Biochemist: The target is a DUF5067 domain-containing protein from Enterococcus faecalis, possibly just one domain of it: MTVPDGVLKITEFQKGTSFDGKPIFYVLFDLTNNTKEAQDVQMLYSSFVSVSQNTGDTTEDLTYGIVNDSPIKDRIDMLNKKVNPGATVQAAYPYEFADETKPVTFTFRDSMFSMGDPIAVEEITIK

The starting binder is an antibody Fv, numbered sequentially along each chain: VH: EVQLVESGGGLVQPGGSLRLSCAASGYNLSDFDPHWVRQAPGKGLEWIGGIEPYYGETIFSPKFKGRFTISADTSKNTAYLQMNSLRAEDTAVYYCARTALGKLFPYWGQGTLVTVSS VL: DIQMTQSPSSLSASVGDRVTITCRASSSVFFGLLHWYQQKPGKAPKLLIYSANKVPSGVPSRFSGSRSGTDFTLTISSLQPEDFATYYCQQSLGTTTFGQGTKVEIK

In silico complex, binder last:
């Protein structure tokens, strides 16, 4: 998806396990910084995307899932770096499921600092 | 079983240098980033820095950048903290800790005491 | 660049008391990258709460965490003798910063 401040392309979902044995999914993505300054990859991604699950009784905002090991560690480590203006990086964001049996809701926004309405809401079943 | 054992602490004069070791067992060091955290007597925890051990990329608290170096030898499953130009204020217990990928520390060594004194 | 201010610096409490410790971030700490540790004298810190409100396996249910804006709270619902310790918060966005600690002492 393309917004004024960047381009976010979600390329893949993978499953994994947290450092504490809980179910995790990864969002693999390409991220382009179209702002005029270097941006923290994690902050830029999170300005475009928020993630939640409806578990039946509650709606749970999903947070960064903490993993011990991962075959995609280099993509996860990219979250700790800055992306320069005009550059594209390959990264991944781990989330801890609230309920692995339920779909995941992705809410997309068009600006790094926008407080406006989402531009898209997608419900996705991870595998 | 995951274990981290620090060594190399001791008494050193101001201006001196010391290298601490963190021997890891129960896992491959190349898979997880070791970090160093210190605690002066009666004081709180202070993060020093860490290293991605396969590529050697380091991250530091701004306070320690320049005087301290972090390295790793994956063939020995060991991380190192090189401390130079030591001052009395560097007196502390130095802990080695293993991150999960979120910079939290589920595993800690028992620490090694460094005393900087005339 | 995030500073963590922990309060109180110390407190005295009795077994069975409800204890609340607060950690305030200097700017928004996002995505649950705040963690709590327990440290007993002469021992290494032990992970107690991760991602603001998640409890690792093996940590007693009397420990809980919560967030309101830039304020993060650790609660011990009914203090036990083994809970007399020093508690630290830690933020892990970008670089890592610990709070200055809260010592919980027997009254």
């Amino acid at each position: 998806m393309t917004v004024p401040d960047g381009v976010l392309k979600i390329t893949e979902f993978q499953k994994g396990t947290s450092f504490d044995g809980k179910p995790i999914f990864y969002v693999l993505f390409d991220l382009t910084n179209n702002t005029k300054e270097a941006q923290d990859v994690q902050m830029l991604y999170s300005s475009f995307v928020s993630v939640s699950q409806n578990t039946g009784d509650t709606t749970e905002d999903l947070t960064y899932g903490i993993v011990n090991d991962s075959p995609i560690k280099d993509r996860i480590d990219m979250l700790n770096k800055k992306v320069n203006p005009g550059a594209t990086v390959q990264a991944a964001y781990p989330y801890e499921f609230a309920d692995e049996t339920k779909p995941v809701t992705f809410t997309f926004r068009d600006s790094m600092f926008s407080m406006g309405d989402p531009i898209a809401v997608e419900e996705i079943t991870i595998k | 079983e995951v274990q981290l054992v620090e060594s190399g602490g001791g008494l050193v004069q101001p201006g001196g240098s010391l290298r601490l070791s963190c021997a890891a067992s129960g896992y491959n060091l190349s898979d997880f980033d070791p970090h160093w955290v210190r605690q002066a007597p009666g004081k709180g925890l202070e993060w020093i820095g860490g290293i991605e051990p396969y590529y050697g990329e380091t991250i530091f608290s701004p306070k320690f950048k320049g005087r301290f170096t972090i390295s790793a030898d994956t063939s020995k499953n060991t991380a190192y903290l090189q401390m130079n130009s030591l001052r009395a204020e560097d007196t502390a217990v130095y802990y080695c800790a293993r991150t999960a990928l979120g910079k939290l520390f589920p595993y800690w060594g028992q620490g090694t005491l460094v005393t900087v004194s005339s | 660049d995030i500073q963590m201010t922990q309060s109180p610096s110390s407190l005295s409490a009795s077994v069975g008391d409800r204890v609340t410790i607060t950690c305030r971030a200097s700017s928004s700490v996002f995505f649950g990258l705040l963690h709590w540790y327990q440290q007993k004298p002469g021992k290494a810190p032990k992970l107690l709460i991760y991602s603001a409100n998640k409890v690792p396996s093996g940590v007693p249910s009397r420990f809980s965490g919560s967030r309101s804006g830039t304020d993060f709270t650790l609660t011990i619902s009914s203090l036990q003798p083994e809970d007399f310790a020093t508690y630290y918060c830690q933020q892990s966005l970008g670089t890592t910063t610990f709070g200055q600690g809260t010592k919980v002492e027997i009254k």

How does it sit?

Structural biologist: Every structure and outcome here is computed, not measured. Heavy-chain CDR-H3 lies along the target's Y64–N68 loop, while heavy-chain E52 forms a salt bridge with target K73. Target F19 rests against heavy-chain A100 and P106 and light-chain L47 and Y50. Light-chain CDR-L2 hydrogen-bonds to target D20, K22 and T63, and CDR-L1 meets target Q42 and Y64.

Biochemist: Tell me if heavy-chain F32Y + R98Q + light-chain K54Q compromises binding.

Structural biologist: Yes, predicted binding is severely compromised. In the incumbent, heavy-chain F32 lies against target N68 and D69, and R98 hydrogen-bonds to that N68. Light-chain K54 bonds to target T63 and touches E96. Removing two positive charges near acidic residues may hurt, but the mutant has no reliable pose, and no mutation can be singled out.

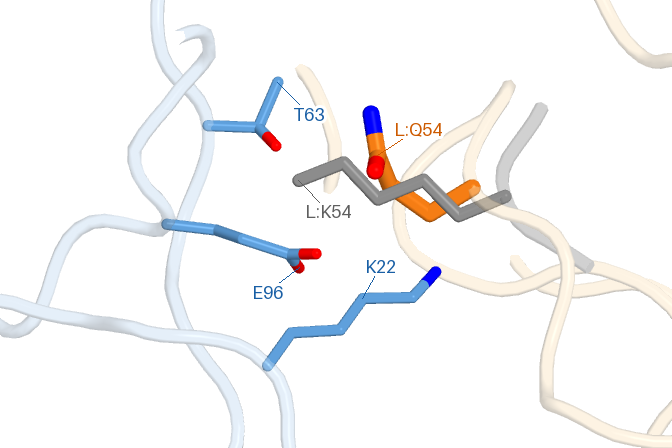
Light-chain K54Q, with the old side chain gray, the new one orange and target K22, T63 and E96 blue. The close-ups each come from a single predicted structure, whose polar contacts are dashed; only those that persist from model to model count as bonds in the text.

Biochemist: Would you expect heavy-chain D31L + Y55D + E57L to destabilise the complex?

Structural biologist: Yes, it is likely destabilised. Heavy-chain D31 and Y55 only graze target N68 and D74, respectively, and E57 has no lasting partner. An aspartate near target D74 could be repelled, but that is conjecture, since the mutant's placement is uncertain.

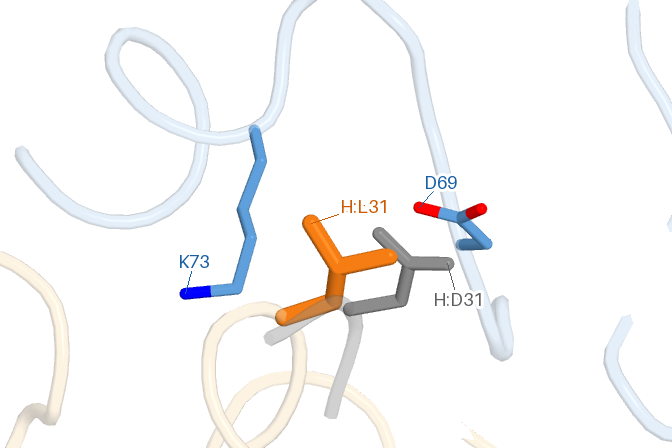
Heavy-chain D31L with target D69 and K73.

Biochemist: How does heavy-chain L101N stack up against the incumbent on binding?

Structural biologist: Roughly level, as modelled. The CDR-H3 leucine lies against target V67 and K73, its backbone bonding to Y64 and V67. Asparagine also bonds to target Y64 and the V67 backbone, and nestles against Y64, V67 and I76. Meanwhile, light-chain Y50 and K54 lose their hydrogen bonds to target K22 and T63, so gains and losses may cancel. The incumbent stays.

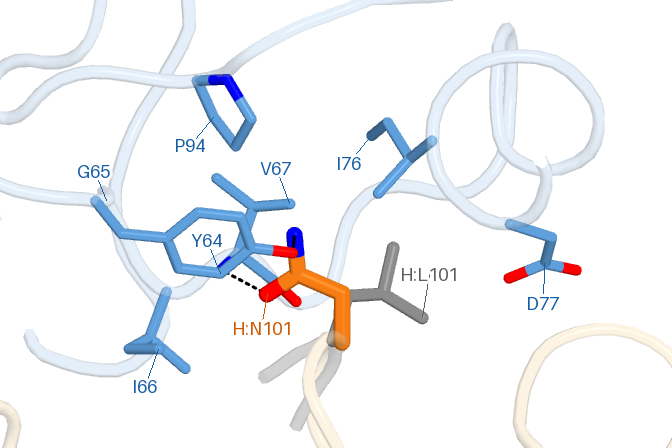
Heavy-chain L101N with target Y64, G65, I66, V67 and I76.

Biochemist: Does light-chain Y50I lose or gain affinity?

Structural biologist: It loses a great deal of predicted affinity. This framework tyrosine leans on target F19 and I66 and hydrogen-bonds to K22 and E96. Isoleucine is hydrophobic but has neither ring nor hydroxyl, which probably explains why no convincing pose emerges.

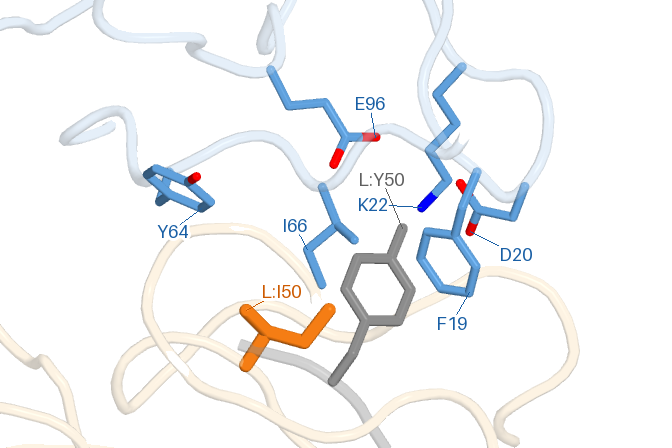
Light-chain Y50I with target F19, K22, I66 and E96.

Biochemist: What does heavy-chain K103M + light-chain S57Y + L93R do to binding?

Structural biologist: It weakens predicted binding. Light-chain S57 bonds to target D20 through both backbone and side chain, an arrangement a bulky tyrosine might spoil. Heavy-chain K103 just brushes target N80, as light-chain L93 does target Q42. Without a dependable mutant structure, the cause stays open.

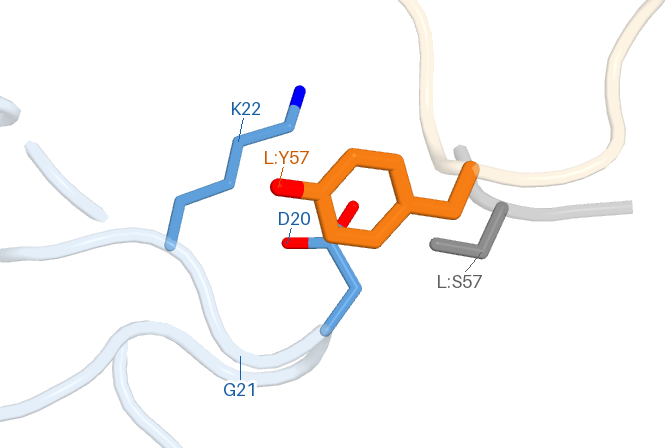
Light-chain S57Y with target D20, G21 and K22.

Biochemist: Does heavy-chain F32M + E57Y + light-chain Y50W make the binder stickier?

Structural biologist: No, it is predicted to be far less sticky, and its position is unresolved. Tryptophan keeps light-chain position 50 aromatic but is larger and lacks the hydroxyl. However, the heavy chain also loses the F32 ring beside target N68 and D69, and the charge of the unpartnered E57, so tryptophan alone cannot be blamed.

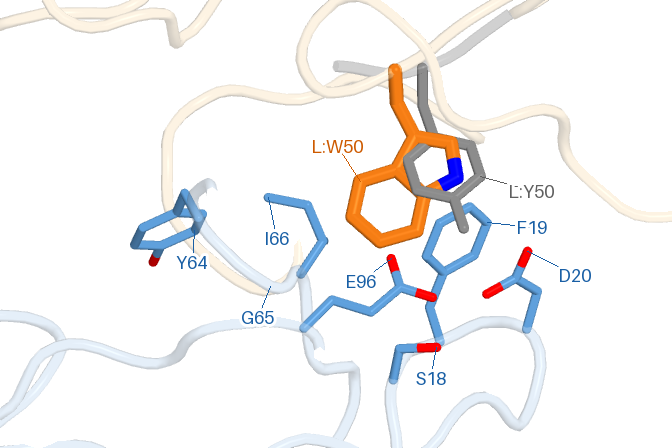
Light-chain Y50W with target F19, I66 and E96.

Biochemist: Tell me if heavy-chain Y55F + light-chain L33V + V55N compromises binding.

Structural biologist: Yes, modelled binding suffers. Heavy-chain Y55 loses its hydroxyl near target D74, and shortening light-chain L33 may loosen its contact with target Y64. Light-chain V55 bonds to target K22 through its backbone, which asparagine could in principle preserve. No trustworthy pose settles which matters.

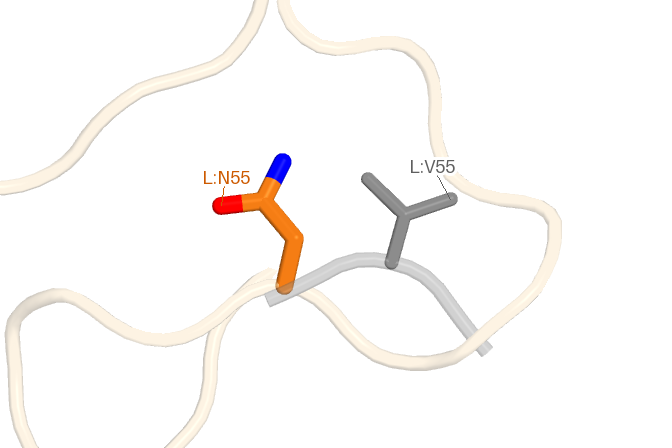
Light-chain V55N, with no target residue close enough to be drawn.

Biochemist: Would you expect heavy-chain K103L to destabilise the complex?

Structural biologist: Yes, it is likely less stable, with no well-defined pose. The lysine hardly meets target N80, so the contacts don't explain this. Perhaps its charge suits the acidic target, or it helps shape CDR-H3.

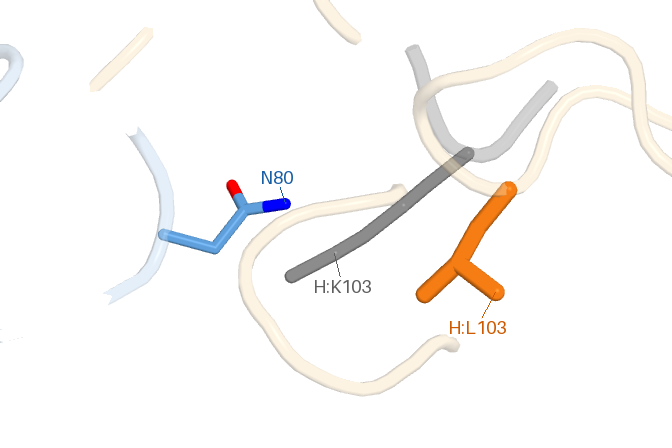
Heavy-chain K103L with target N80.

Biochemist: How does light-chain F31S compare with the incumbent?

Structural biologist: About even in predicted binding. The CDR-L1 ring rests on target Q42, whereas serine only skims target T63. Light-chain L93 picks up contact with target M43, possibly compensating. The starting design remains the incumbent.

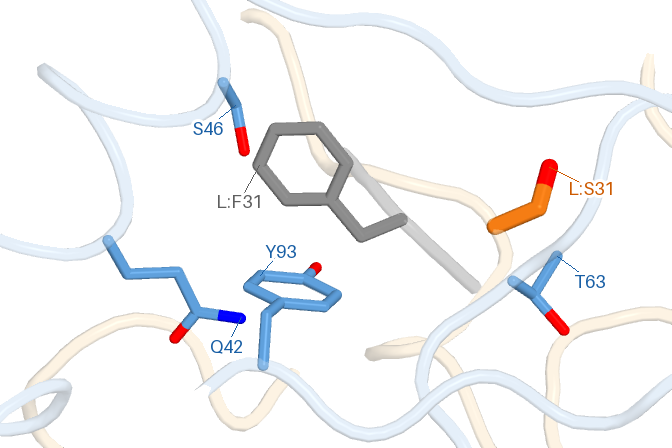
Light-chain F31S with target Q42, S46 and T63.

Biochemist: Does heavy-chain L101V + light-chain F31W + S57L lose or gain affinity?

Structural biologist: It loses computed affinity. Valine is shorter than heavy-chain L101 and may fit poorly against target V67 and K73. On the light chain, tryptophan adds bulk by target Q42, and leucine removes the hydroxyl that bonds to target D20. Any could contribute, and the mutant cannot be placed reliably.

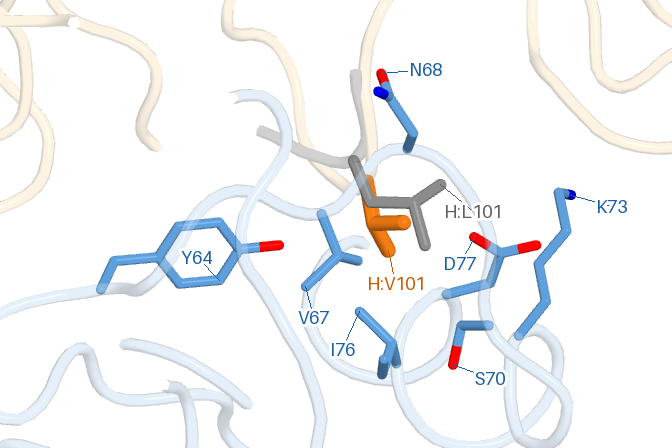
Heavy-chain L101V with target Y64, V67, K73 and I76.

Biochemist: What does light-chain Y50N do to binding?

Structural biologist: It sharply weakens predicted binding, leaving no credible pose. Asparagine can hydrogen-bond, but is probably too short to cover target F19 and I66 while reaching K22 and E96. Taken with the isoleucine result, this suggests that neither polarity nor hydrophobicity alone suffices.

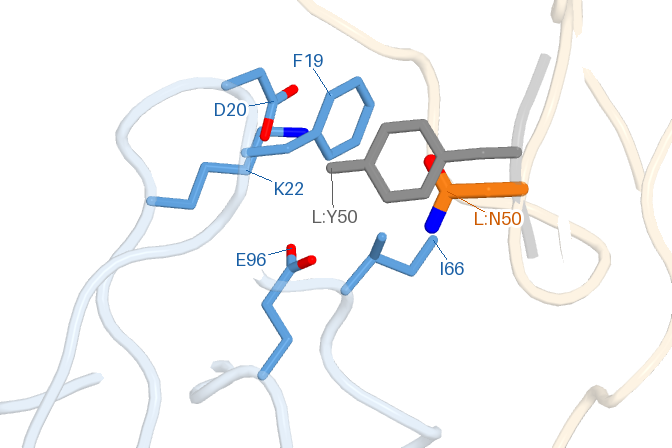
Light-chain Y50N with target F19, K22, I66 and E96.

Biochemist: Does light-chain L93Y make the binder stickier?

Structural biologist: Yes, much stickier by prediction. The CDR-L3 leucine scarcely reaches target Q42, whereas tyrosine hydrogen-bonds to target D40. Its length and hydroxyl seem to turn a marginal position into an anchor, even though heavy-chain R98 loses its bond to target N68. This mutant becomes the incumbent.

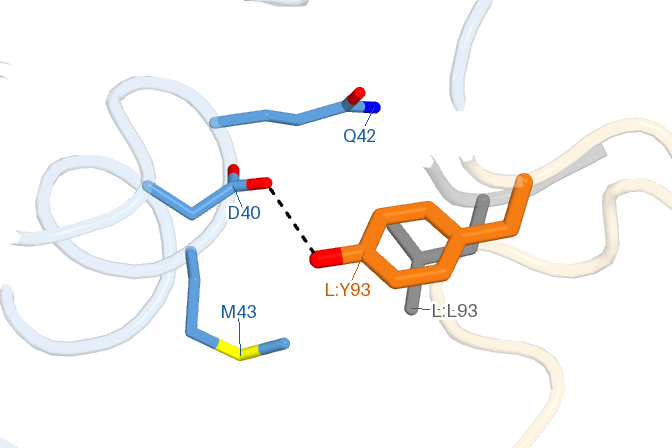
Light-chain L93Y with target D40, Q42 and M43.

Biochemist: Tell me if adding heavy-chain A100N + light-chain Y50T + S57W compromises binding.

Structural biologist: Yes, predicted binding falls steeply, and the pose becomes uncertain. Heavy-chain A100 and light-chain Y50 both touch target F19, and both are replaced by polar, nonaromatic residues. Threonine probably cannot reach target K22 and E96, and tryptophan removes the light-chain S57 hydroxyl from target D20. The loss fits the other Y50 mutants without isolating a cause.

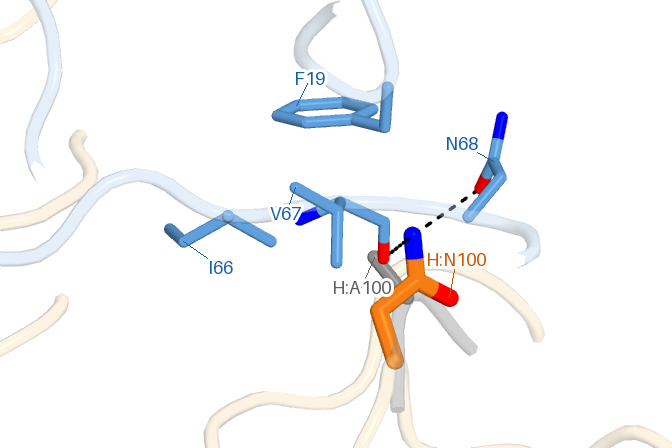
Heavy-chain A100N with target F19, I66, V67 and N68.

Biochemist: Would you expect heavy-chain E52D + A100L + L101N to destabilise the complex?

Structural biologist: No, it is likely stabilised, and this mutant becomes the incumbent. Heavy-chain position 100 trades alanine's contact with target F19 for leucine's broader contact with N68, D69, S70 and K73. At 101, leucine's packing on target V67, N68, K73 and I76 gives way to an asparagine that bonds to Y64 and the G65 and V67 backbone, while touching I66 and I76. An amide suits such exposed loop backbone.

Heavy-chain E52 has no stable partner in the L93Y design, and D52 sits near target D77, as heavy-chain D33 now does, which looks unfavorable. Elsewhere on the heavy chain, Y55 gains a bond to target D74, D31 exchanges the like-charged target D69 for S70, and K103 leaves target Y64 and I66. L101N alone is neutral in the starting design, so the credit belongs to the combination.

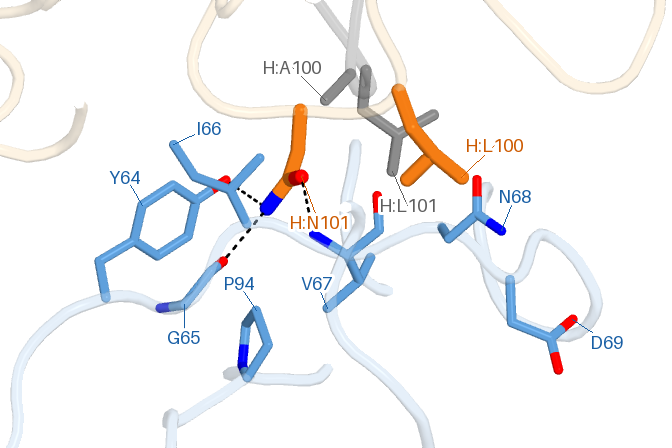
Heavy-chain A100L + L101N with target Y64, G65, I66, V67, N68 and D69.

Biochemist: Which design is best overall?

Structural biologist: The one carrying light-chain L93Y and heavy-chain E52D + A100L + L101N. Its interface is confidently modelled, and its predicted binding is far stronger than the starting design's: VH: EVQLVESGGGLVQPGGSLRLSCAASGYNLSDFDPHWVRQAPGKGLEWIGGIDPYYGETIFSPKFKGRFTISADTSKNTAYLQMNSLRAEDTAVYYCARTLNGKLFPYWGQGTLVTVSS VL: DIQMTQSPSSLSASVGDRVTITCRASSSVFFGLLHWYQQKPGKAPKLLIYSANKVPSGVPSRFSGSRSGTDFTLTISSLQPEDFATYYCQQSYGTTTFGQGTKVEIK

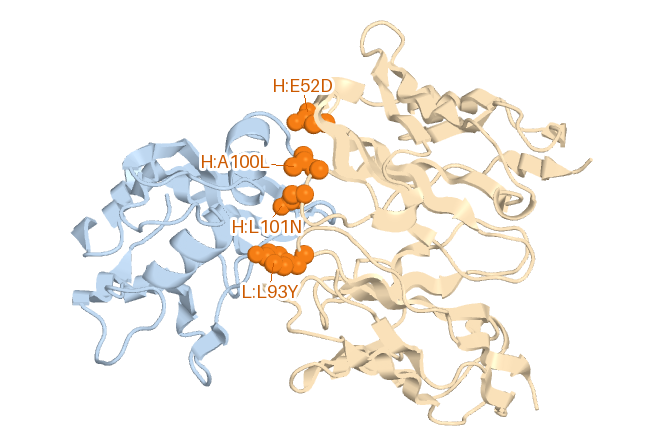
The final complex, target pale blue and binder pale orange, with side chains that differ from the start as orange spheres.

Biochemist: What does this target want from a binder?

Structural biologist: The predictions favor tyrosine at light-chain 50, against target F19 and E96, and at light-chain 93, reaching target D40. Along the target's Y64–S70 loop, they favor hydrophobic leucine at heavy-chain 100 with hydrogen-bonding asparagine at 101, at least alongside D52.

The best model also has heavy-chain L104 and P106 and light-chain L47 around target F19, and light-chain S57 bonded to target D20. Salt bridges join heavy-chain D33 and E57 to target K73 and K81, and light-chain K54 to target E96.

The predictions argue against replacing light-chain Y50 or putting leucine at heavy-chain 103. Bulky residues at light-chain 57 are suspect too, though they appear only in combinations, while light-chain 31 tolerates serine in the starting design.